# Substitutions in an antibody Fv designed against CopC

The starting design is an antibody Fv modelled against strands and adjoining loops of copper resistance protein CopC, from a Gammaproteobacteria bacterium.

Target: MKSKSFLRFPAVLATLIVSLAAYAHTPLKTSSPAADSTVAQASAIEVEFNGPVRLVRLQVMQGEVEIPTEFSMNPEPVAAYRIDAPDIPAGKITVEWAAIGADGHTLTDTFSFTVDPNAAATAGN

Starting design: VH: EVQLVESGGGLVQPGRSLRLSCAASGFTFSNNNMHWVRQAPGKGLEWVSGISSSGSITDYADSVKGRFTISRDNAKNSLYLQMNSLRAEDTALYYCAKDPNTLSRSYGGLDYWGQGTLVTVSS VL: DIQMTQSPSSLSASVGDRVTITCRASQSILKFLNWFQHKPGKAPKLLIYGASRLQSGVPSRFSGSGSGTDFTLTISSLQPEDFATYYCQQNLNELINTFGQGTKLEIK

The predicted pose of the binder on its target:
């Protein structure tokens, strides 16, 4: 990714700077449920990173209430994780995660989605 | 009710080894991450090492990496710190501390600590 | 690589004073910030976890606030037993912790 992106950098400097900041480390590539989506139900959190990481924290929150998960740390770095969480309630759900990247630095972020049993499923997560 | 009792401290010469133990009771030891934290004379608290509840994952402060080894025996409710190649700067009171339930990974901290065991590294 | 910087390093105060101690992280740690009280000859005592949650058995005059990089411990009305050294500690990665350098609170 590094070398082949350089030709386009000068043409869209302001936009590329913002875009490059968003991809500076091995950030979260995708999730299921997708960030800012609405789903009818959820029983697992899936996260995929742009490269292998050691996921060291994944918490599922509804406001200040912690929702139980089956998260446990894996000593092997991998790019994709599936964490079962059978008791995710309806409403706004926030996932908090932390991972150690290949460079040894700790990365952290959150994402949210909504569980609405009465809404039509959102396409694509 | 929760008790953590450290032992194995003492006076030792530089370059030598020492093994610390921490006996745990009053909680489900195998459901808790465990840590060693030290305080050198006149200094603040310094985290030394941590070990996951199963023992499968360990981490170390840079100052001790390669010299110290954390381990646990869940059948004996015991935490250990093997300290090799000891240096004068390792002189400290060493605490064992528990970290609540790993299944929750919730907001929580080192909620119970032992009394500490003193390690003195001197010629 | 997460550094924790406390301010001030020490302070003097009188019984009944409102005391504020701050802690800054070198990167966002969300709310994974804990506060400890440490008196000579005793084990450290957890006061606040998750930035603002009061540990069982801790008096309500202790409170914490903040998220991200900036955090505050407040003692609303200082008592004689509160003279101690206070530490913040990040546990974003629970197996790799970092303590601040400490704030020594002394009687004036």
């Amino acid at each position: 990714m590094k070398s082949k992106s350089f030709l386009r950098f000068p043409a869209v400097l302001a936009t590329l700077i913002v875009s490059l900041a968003a991809y500076a480390h091995t950030p979260l590539k995708t999730s299921s449920p997708a960030a800012d989506s609405t789903v009818a139900q959820a029983s697992a959190i899936e996260v995929e990173f742009n490269g292998p990481v050691r996921l060291v924290r994944l918490q599922v929150m509804q406001g200040e209430v912690e929702i139980p998960t089956e998260f446990s740390m894996n000593p092997e770095p991998v790019a994709a994780y599936r964490i079962d969480a059978p008791d995710i309630p309806a409403g706004k759900i926030t996932v908090e995660w932390a991972a150690i990247g290949a460079d040894g630095h700790t990365l952290t972020d959150t994402f949210s989605f909504t569980v609405d049993p009465n809404a039509a499923a959102t396409a694509g997560n | 009710e929760v008790q953590l009792v450290e032992s194995g401290g003492g006076l030792v010469q530089p370059g030598r080894s020492l093994r610390l133990s921490c006996a745990a009771s009053g909680f489900t030891f195998s459901n808790n991450n465990m840590h060693w934290v030290r305080q050198a004379p006149g200094k603040g608290l310094e985290w030394v090492s941590g070990i996951s509840s199963s023992g499968s994952i360990t981490d170390y402060a840079d100052s001790v990496k390669g010299r110290f080894t954390i381990s646990r025996d869940n059948a004996k409710n015991s935490l250990y710190l093997q300290m090799n190649s000891l240096r004068a700067e390792d002189t400290a009171l060493y605490y064992c501390a528990k970290d609540p339930n790993t299944l929750s990974r919730s907001y929580g901290g080192l909620d119970y600590w032992g009394q500490g065991t003193l390690v003195t590294v001197s010629s | 690589d997460i550094q924790m910087t406390q301010s001030p390093s020490s302070l003097s105060a009188s019984v009944g004073d409102r005391v504020t101690i701050t802690c800054r992280a070198s990167q966002s740690i969300l709310k994974f910030l804990n506060w400890f009280q440490h008196k000579p000859g005793k084990a450290p005592k957890l006061l606040i976890y998750g930035a603002s949650r009061l540990q069982s058995g801790v008096p309500s005059r202790f409170s914490g606030s903040g998220s991200g990089t900036d955090f505050t411990l407040t003692i609303s009305s200082l008592q004689p037993e509160d003279f101690a050294t206070y530490y913040c500690q990040q546990n974003l990665n629970e197996l790799i912790n970092t303590f601040g350098q400490g704030t020594k609170l002394e009687i004036k």

Numbering is sequential along each chain, and binder residues are labelled heavy or light. Light CDR3 lies across target Val56, Arg57 and Met73, light CDR1 reaches target Glu96, and heavy CDR3 hydrogen-bonds to target Arg57, Gln59 and Glu66. All structures and binding outcomes here are predictions, with no experimental measurements behind them.

## 1. Light Phe32Ser/Leu95Gly

Light Phe32 rests against target Arg57 and Gln59, and light Leu95 against target Met73. Modelled together, the substitutions appear to impair binding relative to the starting baseline. The serine only grazes target Arg57, and the glycine holds no stable contact. Lost packing is the likely cause, though neither substitution is isolated.

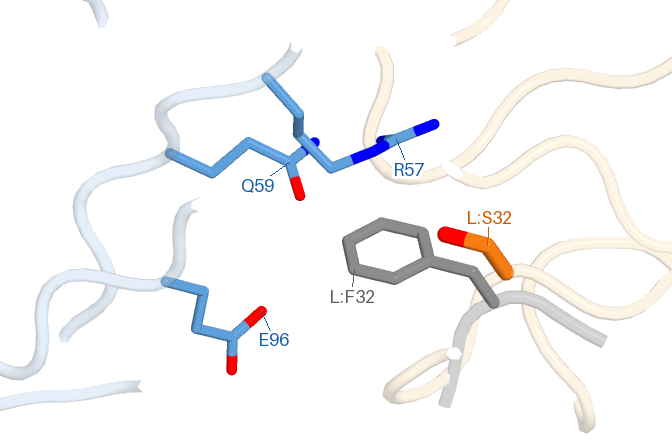
Light Phe32Ser, with the old side chain gray, the new one orange, and target Arg57, Gln59 and Glu96 blue. Only one of the repeated predictions is pictured each time, with dashes for its possible hydrogen bonds; the text follows the consensus of the predictions, so the two can differ.

## 2. Light Leu92Glu

Light Leu92 covers target Ala98, Thr106 and Thr108, while its backbone hydrogen-bonds to target Arg57. Predicted binding trails the baseline by a wide margin. The variant cannot be placed reliably, perhaps because this uncharged patch accommodates a carboxylate poorly.

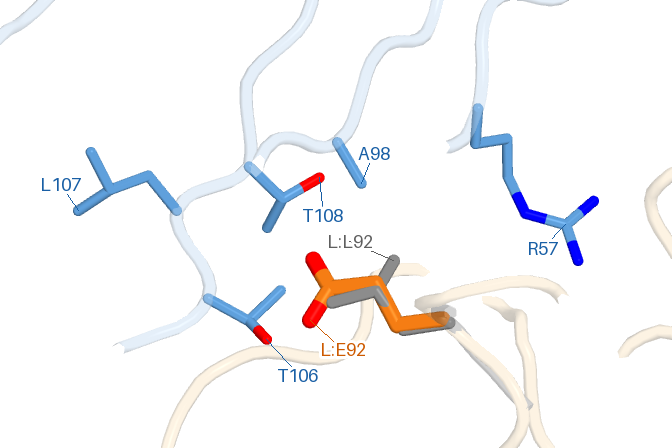
Light Leu92Glu, superimposed on the baseline pose, with target Arg57, Ala98, Thr106 and Thr108.

## 3. Light Phe32Leu

Leucine replaces the ring lying against target Arg57 and Gln59. The variant is predicted to engage CopC about as strongly as the baseline, which is retained. Leucine still meets target Arg57, and heavy Tyr107 picks up target Gln59, possibly compensating.

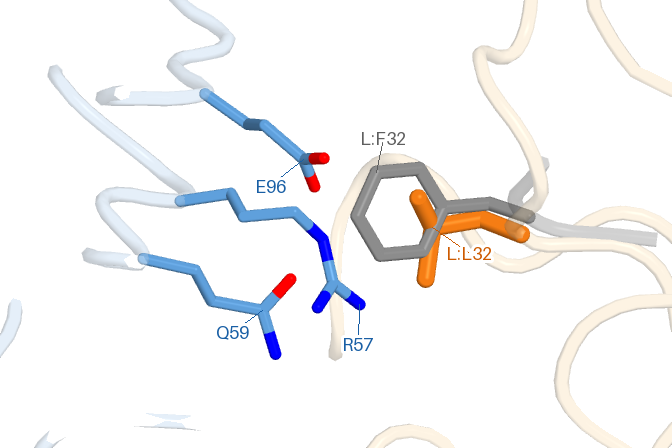
Light Phe32Leu beside target Arg57, Gln59 and Glu96.

## 4. Light Asn93Tyr

Light Asn93 sits against target Val56. With tyrosine, computed affinity falls sharply below the baseline. No dependable pose emerges; the ring may be too bulky for this position.

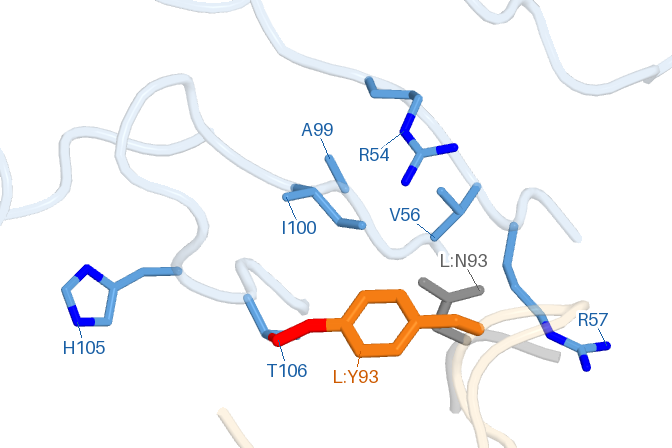
Light Asn93Tyr near target Arg54, Val56, Ile100 and His105.

## 5. Light Leu30Ser/Leu92Gln

Light Leu30 contacts target Glu96 and Thr110, and light Leu92 covers the patch around target Ala98. In the model, this polar pair appears to impair binding severely. The variant's placement is uncertain. Loss of nonpolar surface is a plausible cause, but either substitution could be responsible.

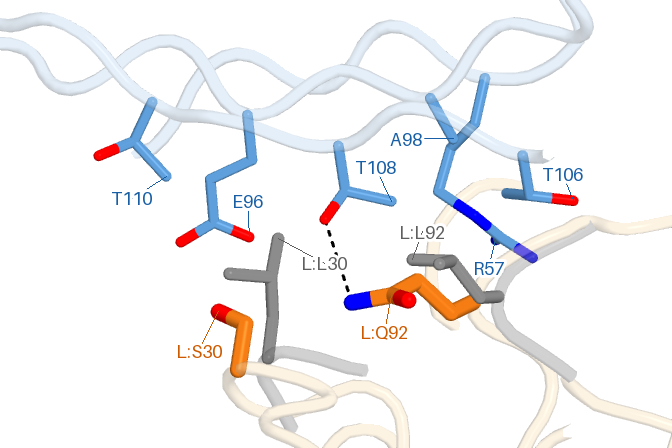
Light Leu30Ser/Leu92Gln with target Glu96, Ala98, Thr106, Thr108 and Thr110.

## 6. Light Glu94Pro

Light Glu94 lies along target Arg57 and forms a salt bridge with it. Predicted binding by the proline variant far surpasses the baseline, and it becomes the new baseline. Proline nestles against target Val56, Arg57 and Met73. Broader nonpolar contact, perhaps with a stiffer loop, seems to outweigh the lost charge pair.

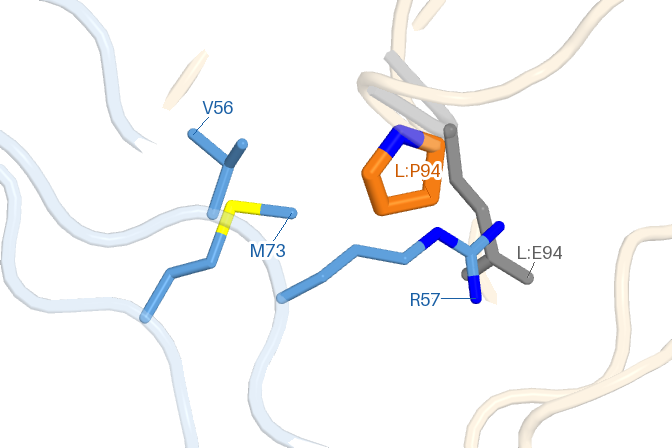
Light Glu94Pro beside target Val56, Arg57 and Met73.

## 7. Light Leu92Met

Methionine replaces the leucine over target Ala98, Thr106 and Thr108. The variant is expected to engage CopC less strongly than the baseline. The contacts do not explain this: methionine keeps them all, while heavy Asn101 and Leu103 gain others. Ordering a more flexible side chain may carry a cost.

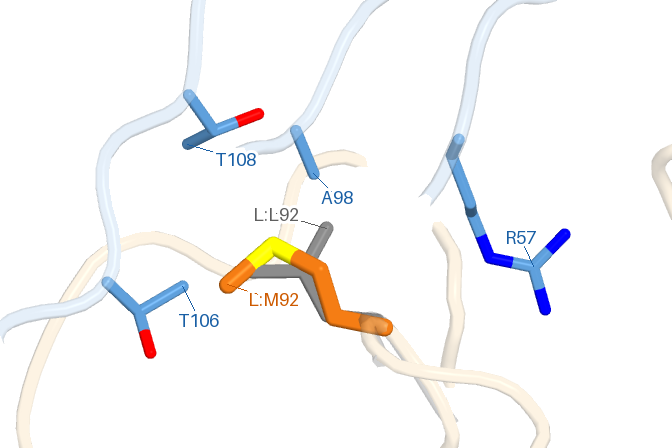
Light Leu92Met with target Arg57, Ala98, Thr106 and Thr108.

## 8. Heavy Ile57Val

Heavy Ile57, in CDR2, leans on target Met73 and Pro75. With valine, predicted affinity stays about level, and the baseline stands. Both contacts persist, suggesting that the extra carbon contributes little.

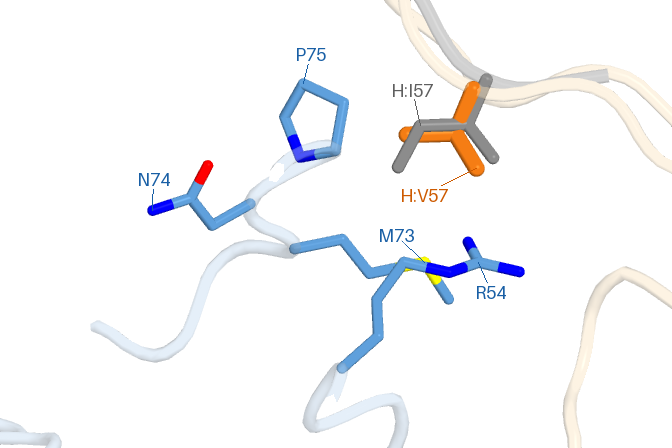
Heavy Ile57Val near target Met73, Asn74 and Pro75.

## 9. Heavy Arg105Ser/Ser106Gly

Heavy Arg105 only brushes target Glu66. Heavy Ser106 touches target Gln59 and hydrogen-bonds to target Glu66, with backbone bonds to target Arg57 and Glu66. The modelled pair appears to enhance binding and joins the baseline. The new serine remains peripheral, and glycine keeps only the backbone bonds. Contacts alone do not explain the gain; glycine might ease loop strain, but neither substitution is tested separately.

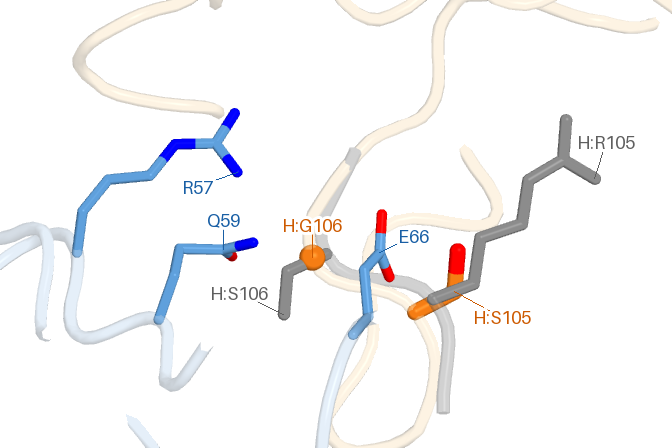
Heavy Arg105Ser/Ser106Gly with target Arg57, Gln59 and Glu66.

## 10. Light Phe32Tyr

This substitution adds a hydroxyl to the ring contacting target Arg57 and Gln59. Computed binding surpasses the baseline, and the tyrosine is carried forward. It stays against target Arg57 and hydrogen-bonds to target Glu96. That bond probably accounts for the gain, although heavy Gly106 loses its bond to target Glu66.

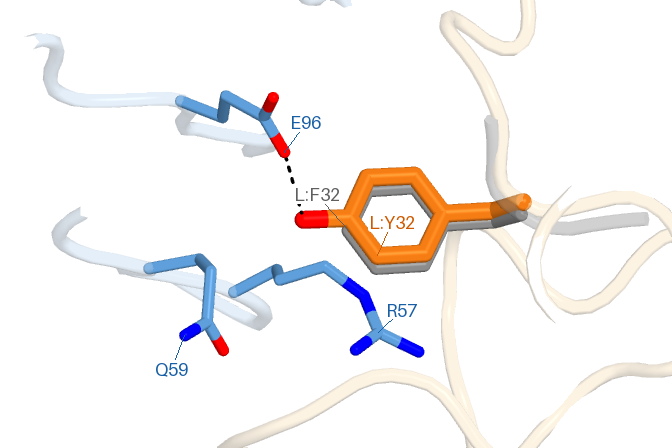
Light Phe32Tyr beside target Arg57, Gln59 and Glu96.

## 11. Light Leu30Glu

Light Leu30 now spans target Glu96, Thr108 and Thr110. The glutamate variant is predicted to engage CopC much less strongly than the baseline. Glutamate contacts only target Thr108, forming a hydrogen bond, while heavy Tyr107 and light Tyr32 pick up target Gln59. Reduced packing and repulsion from target Glu96 likely outweigh these additions.

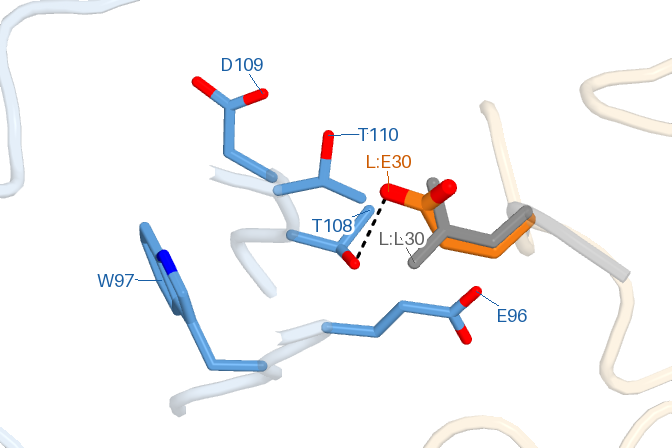
Light Leu30Glu with target Glu96, Thr108, Asp109 and Thr110.

## 12. Light Leu30Ile

Isoleucine replaces the same leucine over target Glu96, Thr108 and Thr110. Expected affinity stays roughly level, leaving the baseline unchanged. Isoleucine retains target Glu96 and Thr110, so a similarly sized nonpolar side chain seems sufficient.

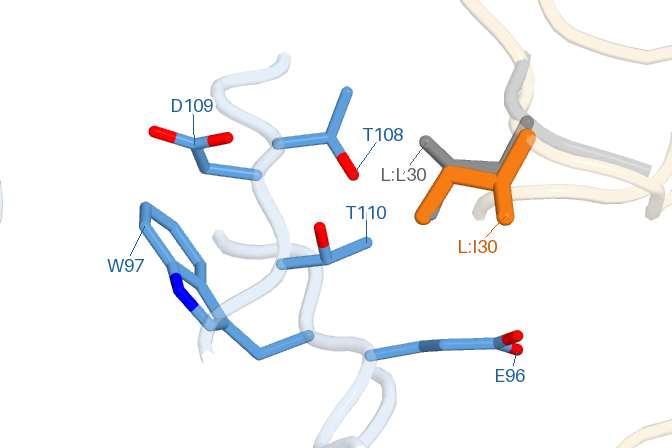
Light Leu30Ile with target Glu96, Thr108 and Thr110.

## 13. Heavy Leu103Ile

Heavy Leu103, in CDR3, has no persistent contact with CopC. The modelled substitution appears to leave binding essentially unaffected and is not adopted. Isoleucine merely skims target Phe71, consistent with a peripheral position.

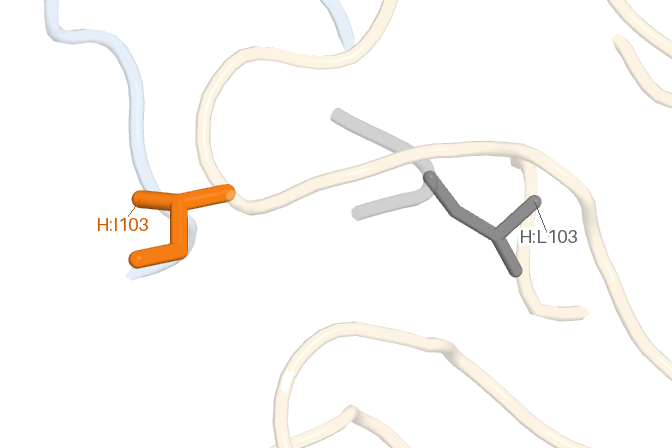
Heavy Leu103Ile, with the baseline binder superimposed on the variant's pose and no target residue near enough to draw.

## 14. Heavy Tyr107Asn

Heavy Tyr107 lies against target Met61 and Glu66, hydrogen-bonding to target Glu96 and, through its backbone, to target Glu66. Predicted binding with asparagine trails the baseline. The shorter side chain only grazes target Arg57 and Glu66, and light Arg53 loses its salt bridge to the latter. New contacts by heavy Leu103 and Gly106 apparently cannot replace the ring's reach.

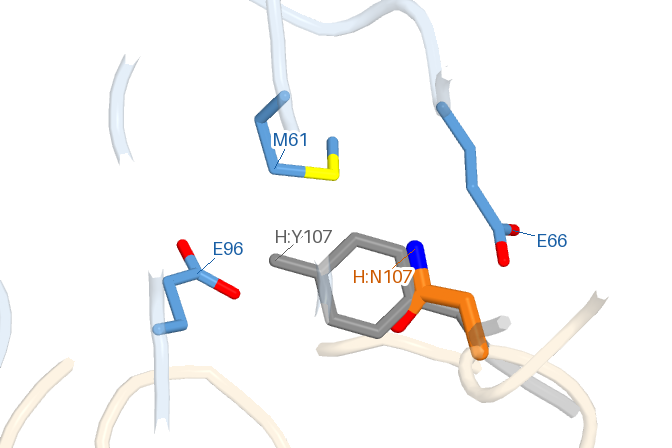
Heavy Tyr107Asn with target Met61, Glu66 and Glu96.

## The final design and what CopC favors

The best design is variant 10, combining heavy Arg105Ser/Ser106Gly with light Phe32Tyr/Glu94Pro. It is predicted to bind far better than the starting design, with a confidently modelled interface.

Final design: VH: EVQLVESGGGLVQPGRSLRLSCAASGFTFSNNNMHWVRQAPGKGLEWVSGISSSGSITDYADSVKGRFTISRDNAKNSLYLQMNSLRAEDTALYYCAKDPNTLSSGYGGLDYWGQGTLVTVSS VL: DIQMTQSPSSLSASVGDRVTITCRASQSILKYLNWFQHKPGKAPKLLIYGASRLQSGVPSRFSGSGSGTDFTLTISSLQPEDFATYYCQQNLNPLINTFGQGTKLEIK

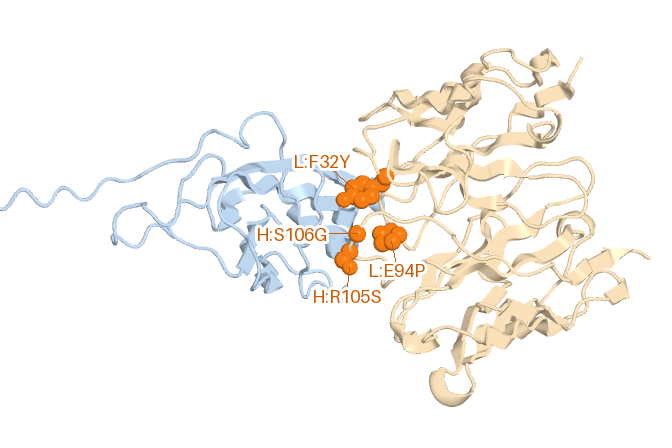
The final complex, with CopC pale blue, the binder pale orange, and side chains that differ from the start as orange spheres.

The predictions favor surrounding target Arg57 with backbone hydrogen bonds, from light Asn91, light Leu92 and heavy Gly106, and with close packing. At light 94, they prefer proline against target Val56 and Met73 to a salt-bridging glutamate. They also favor leucine at light 92, leucine or isoleucine at light 30, and tyrosines at light 32 and heavy 107 that reach target Glu96. Heavy Ser105 and Gly106 are supported as a pair.

Salt bridges join heavy Asp59 to target Arg54, and light Lys31 and Arg53 to target Glu64, though no variant tests them. Heavy 57 and 103 tolerate conservative substitutions. The predictions disfavor glutamate at light 30 or 92, methionine at light 92, a bulky tyrosine at light 93, and shortening heavy Tyr107 to asparagine.